Designing a nanobody against a DUF6950 family protein

The target is a DUF6950 family protein from Paracoccaceae, or possibly one domain of it, and the binder is a 113-residue nanobody. All structures and outcomes here are computer predictions, and none has been measured.

Target sequence: MKELKRFPDWQNRLSEYINSVAMHPFCPGTFDCMLFGAGAVQAQTGVDLAHGWGRYLSLTEGREMLKASGYSSHTDLVAELLPACPVLNARVGDIAILDGDLGQSVGVVQGHSIYVLQQGGIGVVPLTDAKRAFRV

Starting nanobody: DVQLVESGGGLVQPGGSLRLSCAASESIVSKRAMAWYRQGPGEQRELVAVILRQGILIYADSVKGRFTISRDNAKNMVYLLMSNLRPEDTAVYYCNRPQYGPWGQGTQVTVSS

Structure prediction before any mutation:
């Protein structure tokens, strides 16, 4: 299994990233749950998983781009790039996959909780809400 | 088992360029994400670049703008074009699938005056 390499100061970088986006509104294609997750991975590792993707203006368009690229879901894409781990073994900074009203949602693990992007900024849900987790 | 054979490494001066090649089985290059990794002396192996199934490109921030990953599905090849090389790019470079082992032998790149 191939983990990404975290920076030596990854915890500080992750904390600064979370603070920087804490009040950022949800806006498909500008700042959404996938882009939130990709930013957290980049803060910890310097790898931007969202960089090569085209522009989109709606969640429906974003899902269509994902399917056109050969991935059936956010989980399918993340699973090809990051190693899976059991949800209860997820650690700070790992990626969690949750169910949302508009499909799968991406969150960032913080101990026994998950940071999730909501309409008005970052919220917190229990770790046990995750369906899948991926090691960063 | 997937066999991946890296080549094209060598000694190059700072600011120079080098193209690495990765020979892979035909059924993998067009159907899977392919990636380059590197491991410097005493360092943990790190991701450098990924080319996704339909050609979306991902780069580590440290190489963005200097390195280009590509593939040739007809030849079952993955490439890494490295430009404006720096001493910190010195490493053994590996080609692999992001979520697959084992590792090949790699190809050594040394950037030194």
């Amino acid at each position: 299994m191939k983990e990404l390499k975290r920076f030596p100061d990854w915890q500080n970088r992750l904390s600064e990233y979370i603070n920087s986006v804490a009040m950022h509104p949800f806006c498909p294609g500008t700042f959404d749950c996938m882009l939130f997750g990709a930013g957290a991975v980049q803060a910890q590792t310097g790898v931007d998983l969202a960089h090569g993707w085209g522009r989109y203006l709606s969640l429906t368009e974003g899902r269509e781009m994902l399917k056109a690229s050969g991935y059936s879901s956010h989980t399918d894409l993340v699973a090809e790039l990051l190693p899976a781990c059991p949800v209860l073994n997820a650690r700070v900074g790992d990626i969690a996959i949750l169910d949302g009203d508009l499909g799968q949602s991406v969150g960032v693990v913080q101990g026994h909780s998950i940071y999730v992007l909501q309409q008005g900024g970052i919220g917190v849900v229990p770790l046990t809400d995750a369906k899948r987790a991926f090691r960063v | 088992d997937v066999q991946l054979v890296e080549s094209g490494g060598g000694l190059v001066q700072p600011g120079g360029s080098l193209r690495l090649s990765c020979a892979a089985s035909e059924s993998i290059v067009s159907k899977r994400a392919m990636a380059w990794y590197r491991q410097g002396p005493g360092e943990q192996r790190e991701l450098v670049a990924v080319i996704l199934r339909q050609g979306i490109l991902i780069y580590a921030d440290s190489v963005k703008g200097r390195f280009t990953i590509s593939r040739d599905n007809a030849k079952n090849m993955v490439y890494l074009l490295m430009s404006n090389l720096r001493p910190e790019d010195t490493a053994v470079y590996y080609c692999n699938r992001p979520q697959y082992g084992p590792w090949g032998q790699g190809t050594q790149v040394t950037v030194s005056s």

Residues are numbered sequentially along each chain, without an antibody numbering scheme.

The starting design engages the target through both its loops and its framework. In CDR2, Leu52 and Ile56 lie against target Trp53, while Arg53 forms salt bridges with target Asp76 and Glu80. Ala33 in CDR1 also meets Glu80. In CDR3, Pro98 and Gln99 cover the target's stretch from Glu80 to Pro83, where a helix runs into a loop. The framework meets the target's N-terminus, with Glu43 pairing with target Lys5, and further along Asp61 hydrogen-bonds to target Gln42 and Gly46.

Step 1. The binder replacements Ile56Leu and Gln99Leu together bring a large predicted loss. Ile56 rested on target Gly52 and Trp53, and Gln99 hydrogen-bonded to the backbone of target Leu81. The variant cannot be placed reliably. Leucine has no amide to make that bond, but the pairing leaves each replacement's share unknown.

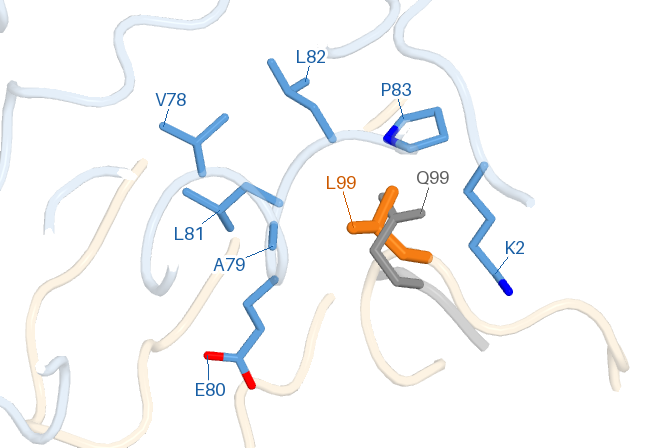
Gln99Leu, overlaid on the earlier pose near target Glu80 to Pro83, with the old side chain gray, the new one orange and target residues blue. Dashes in these pictures mark polar contacts in a single prediction; some don't hold up in repeat predictions, and the text doesn't count them.

Step 2. Leu52Phe with Arg53Glu is predicted to weaken binding greatly. Leu52 touched target Trp53 and Tyr71, and Arg53 paired with target Asp76 and Glu80. No dependable pose emerges. Glutamate would probably be repelled by those two acids, though the bulkier phenylalanine may also fit poorly.

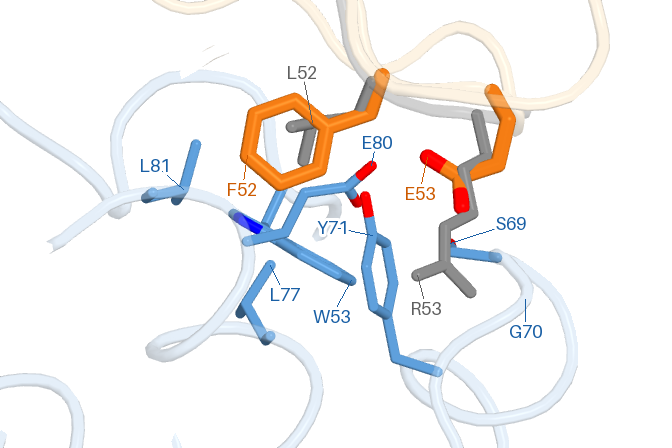
Leu52Phe and Arg53Glu, overlaid on the earlier pose near target Trp53, Tyr71 and Glu80.

Step 3. With Pro98Ala, the modelled interaction gets much weaker. Proline sat against target Leu81, whereas alanine only grazes target Glu80. The ring probably supplies both a nonpolar surface and a backbone restraint that shapes CDR3.

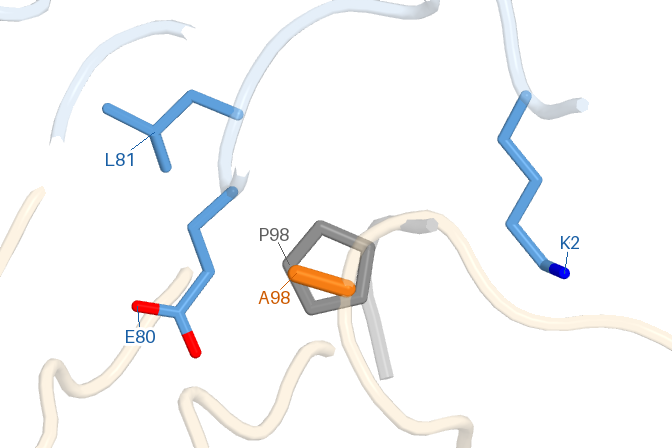
Pro98Ala beside target Lys2, Glu80 and Leu81.

Step 4. Val50Asp is predicted to diminish binding sharply. Valine made only slight contact with target Leu81, yet the variant has no trustworthy pose. A likely cost is confining a charged carboxylate beside a hydrophobic side chain.

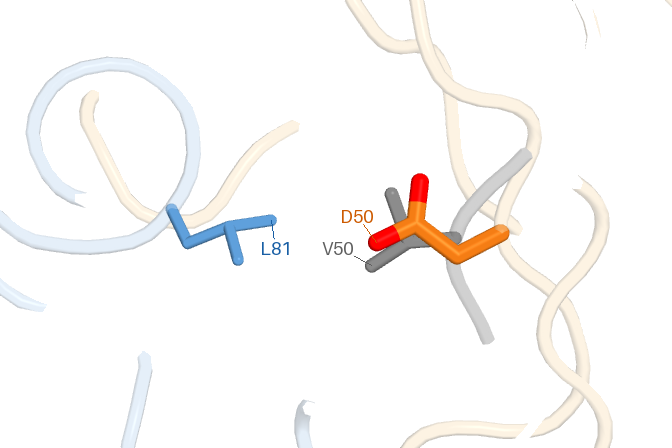
Val50Asp beside target Leu81.

Step 5. Arg53Gly and Leu57Glu give a large predicted loss. Glycine gives up arginine's two salt bridges, its contact with target Tyr71 and its hydrogen bond to the backbone of target Gly70. Glu57 only brushes target His51 and Gly52, without Leu57's backbone bond to Gly52, and binder Gln99 shifts too. Losing arginine's network is a plausible cause, but it is not tested alone.

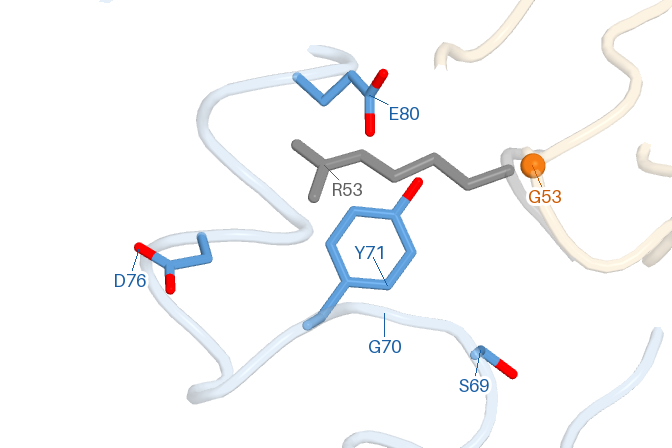
Arg53Gly near target Gly70, Tyr71, Asp76 and Glu80.

Step 6. Gln99Trp makes the modelled interaction far weaker. Glutamine lay along target Glu80, Leu82 and Pro83 while bonding to the Leu81 backbone, and with tryptophan the placement becomes uncertain. This site appears to suit a slender polar side chain better than a broad, rigid ring.

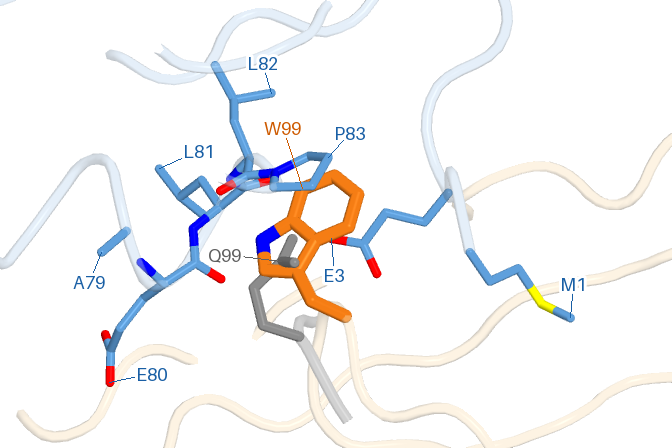
Gln99Trp near target Glu3 and Ala79 to Pro83.

Step 7. Asn96Asp produces a large predicted loss. A simple contact with target Lys2 becomes a salt bridge, and binder Tyr37 reaches target Met1. However, binder Gln99 loses its bond to target Leu81 and its contacts with Leu82 and Pro83. The new charge pair seems to come at the expense of a more valuable hold.

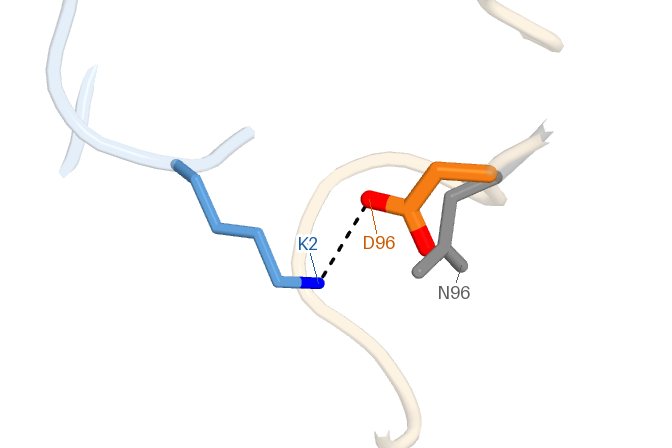
Asn96Asp beside target Lys2.

Step 8. Leu57Lys leaves predicted binding about the same and is not kept. The backbone hydrogen bond to target Gly52 gives way to faint contact with His51 and Gly52. That bond seems dispensable, which points further toward Arg53 in step 5, although glutamate and lysine need not behave alike.

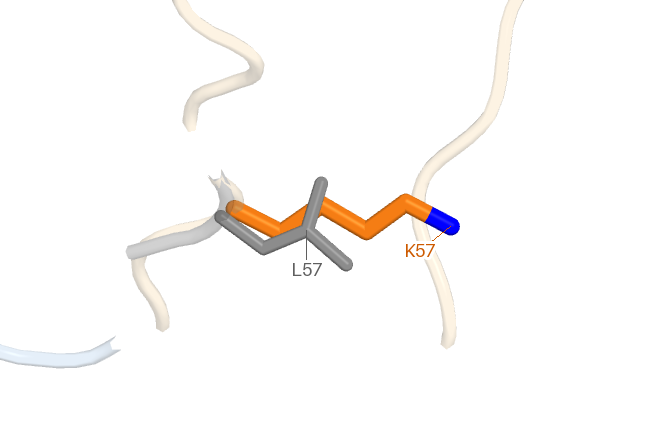
Leu57Lys, with no target residue near enough to be drawn.

Step 9. Arg32Val makes little difference to the modelled interaction, so the starting design stays. Both side chains merely skim target Glu80. A positive charge near an acid apparently adds little when the two do not properly pair.

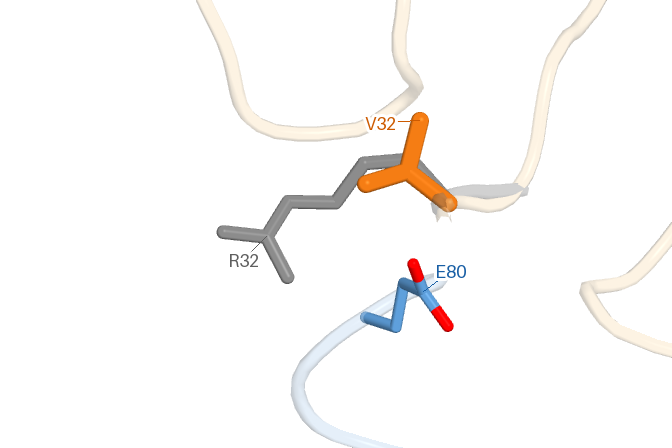
Arg32Val near target Glu80.

Step 10. Gly101Gln yields a predicted gain and becomes the best design so far. Glycine scarcely reached target Lys2, and glutamine has no consistent partner, but the surrounding contacts change. Binder Tyr37 and Asn96 leave Lys2, while Tyr37 and the backbone of Gln99 now hydrogen-bond to target Glu3. Gln99 also trades close packing against target Glu80 for a bond to the Ala79 backbone. The benefit is probably indirect, perhaps because replacing a flexible glycine resets CDR3.

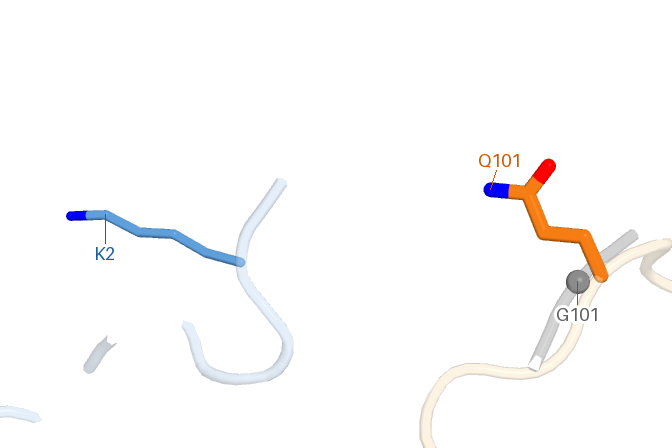
Gly101Gln near target Lys2.

Step 11. Ile56Leu and Ile58Thr, added to the Gln101 design, are predicted to weaken binding severely. The isoleucines covered target Gly52, Trp53 and Leu49, and the variant finds no convincing pose. Threonine offers Leu49 less nonpolar surface, and leucine branches differently from isoleucine, so either could be responsible.

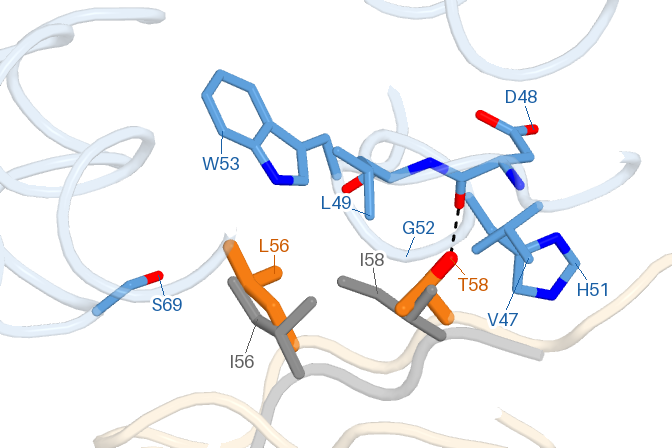
Ile56Leu and Ile58Thr near target Leu49, Gly52 and Trp53.

Step 12. After Ala33Lys, the modelled interaction is far weaker. Alanine fitted against target Glu80 and bonded to it through its own backbone, whereas the lysine variant cannot be positioned with confidence. Although its charge complements the acid, lysine is probably too long for so close an approach.

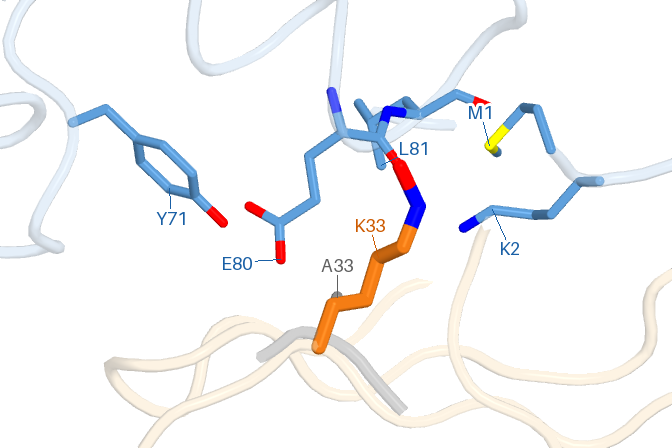
Ala33Lys near target Tyr71, Glu80 and Leu81.

Step 13. Gln54Ser with Gln99Val leads to a large predicted loss. Gln54 touched target Ser69, and Gln99 was bonding to the backbone of target Ala79, Glu80 and Leu82. The new pose is unreliable. Valine's side chain cannot make such bonds, though the shorter serine may contribute too.

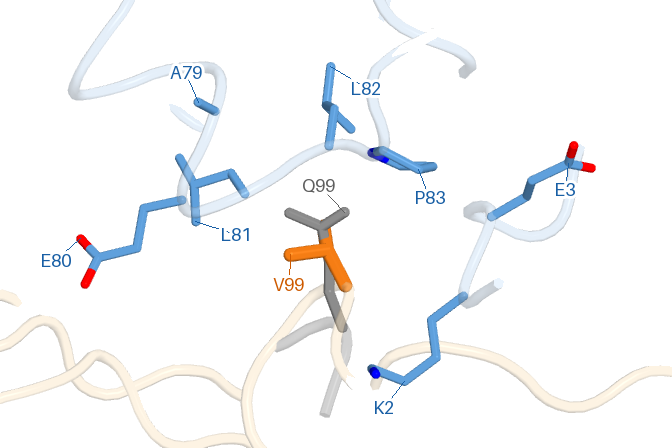
Gln99Val near target Glu3 and Ala79 to Pro83.

Step 14. Val50Tyr and Ile56Met are predicted to boost binding, and both join Gln101 in the best design so far. Where valine hardly reached target Leu81, tyrosine lies against Leu81 and Glu3 and hydrogen-bonds to Glu3. Methionine keeps the contacts with target Gly52 and Trp53, and binder Gln99 now also rests on Leu81. A ring tipped with a hydroxyl suits this mixed nonpolar and acidic site, but this step cannot divide the credit.

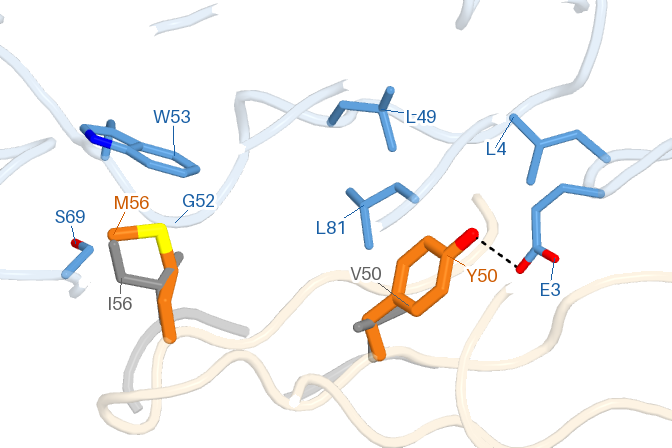
Val50Tyr and Ile56Met among target Glu3, Gly52, Trp53 and Leu81.

Step 15. Tyr50Ile is predicted to diminish binding. Isoleucine still touches target Leu81, and binder Leu52 picks up target Leu77, but position 50 loses both its bond and its contact with target Glu3. With Met56 unchanged, this suggests that tyrosine offers something nonpolar contact alone does not.

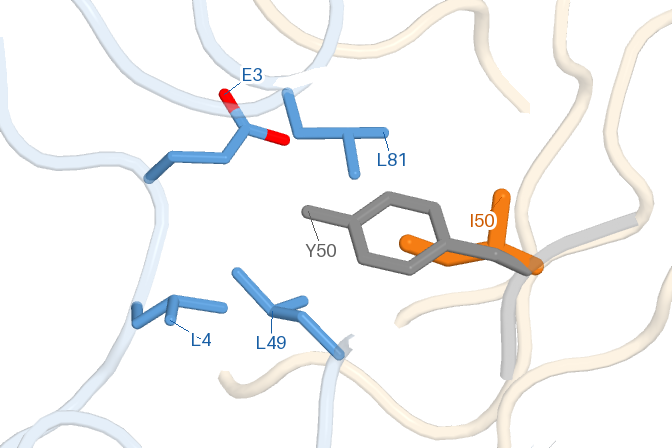
Tyr50Ile near target Glu3, Leu4, Leu49 and Leu81.

Step 16. Gln99Gly brings a large predicted loss. It removes the side chain that ran along target Leu81 to Pro83 and bonded to the backbone there, and no credible pose remains. Glycine may also loosen CDR3.

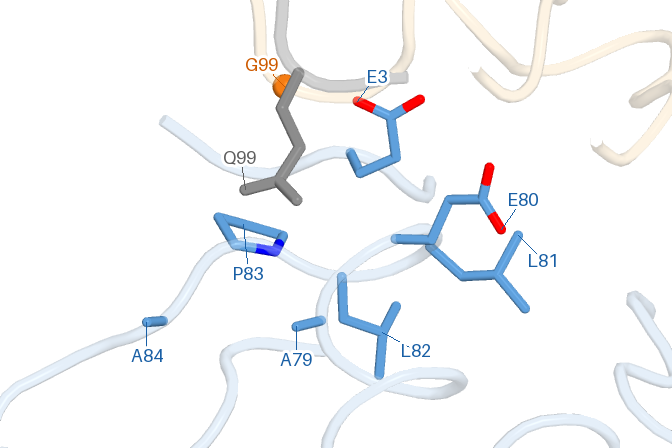
Gln99Gly near target Glu3 and Ala79 to Ala84.

Step 17. With Tyr50Gly, the modelled interaction gets weaker. Position 50 lets go of target Glu3 and Leu81, and binder Gln99 slips off Leu81. Binder Leu57 and Tyr59 gain contacts with target Gly52 and His51, apparently too little to compensate. Removing the side chain is less damaging than aspartate was in an earlier background, which suggests that charge was the problem in step 4.

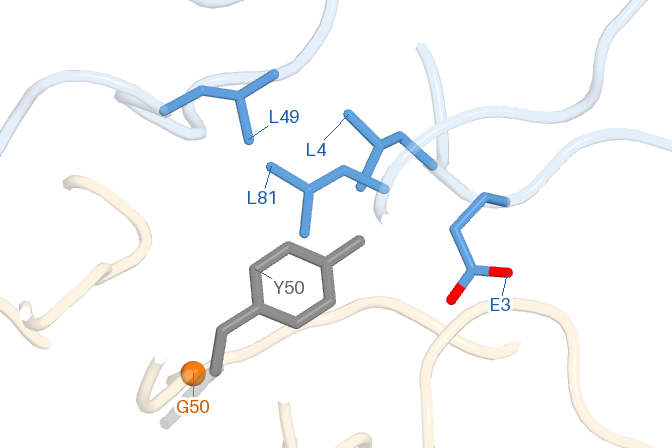
Tyr50Gly near target Glu3, Leu4, Leu49 and Leu81.

Step 18. Gln99Val, this time alone, is predicted to weaken binding greatly. Valine makes none of glutamine's hydrogen bonds and only brushes target Lys2, Ala79, Glu80, Leu82 and Pro83. Binder Tyr37 and Tyr50 both lose their bonds to target Glu3, with Tyr37 returning to Lys2 and Tyr50 bonding to the Leu81 backbone. Gln99 thus seems to hold its neighbours in position as well.

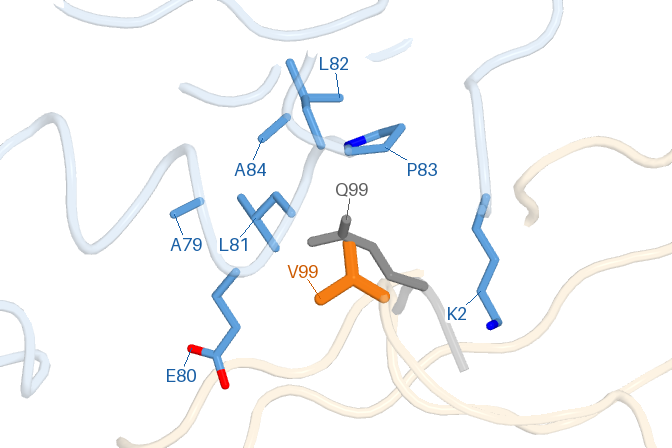
Gln99Val near target Lys2 and Ala79 to Ala84.

The best design overall is that of step 14, carrying Val50Tyr, Ile56Met and Gly101Gln. It shows a large predicted gain over the start and has a confidently modelled interface, in which Gln101 touches target Met1.

Final nanobody: DVQLVESGGGLVQPGGSLRLSCAASESIVSKRAMAWYRQGPGEQRELVAYILRQGMLIYADSVKGRFTISRDNAKNMVYLLMSNLRPEDTAVYYCNRPQYQPWGQGTQVTVSS

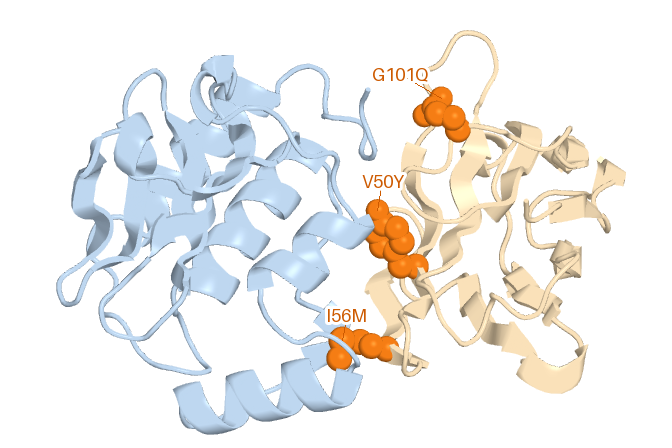
The final complex, with the target pale blue, the binder pale orange and the side chains that differ from the start as orange spheres.

The predictions favor a binder that holds the target's Ala79 to Pro83 stretch and its Glu3 together. Glutamine at binder position 99 has the reach and hydrogen bonding for this, and tryptophan, valine and glycine each fare much worse. Beside it, the predictions favor proline at 98 against target Leu81, and glutamine over glycine at 101. Position 50 does best with tyrosine, spanning target Leu81 and Glu3, with binder Tyr37 as a second partner for that acid.

At target Glu80, the predictions favor a small residue at binder position 33 and probably arginine at 53, which also pairs with target Asp76. Nonpolar side chains at 52, 56 and 58 cover target Trp53, Tyr71 and Leu49, though these positions change only in paired replacements and their individual preferences remain uncertain. Position 32 tolerates valine, and 57 tolerates lysine. The changes to avoid are aspartate at 50 or 96, lysine at 33, probably an acid at 53, and any new contact that pulls Gln99 off the target's backbone.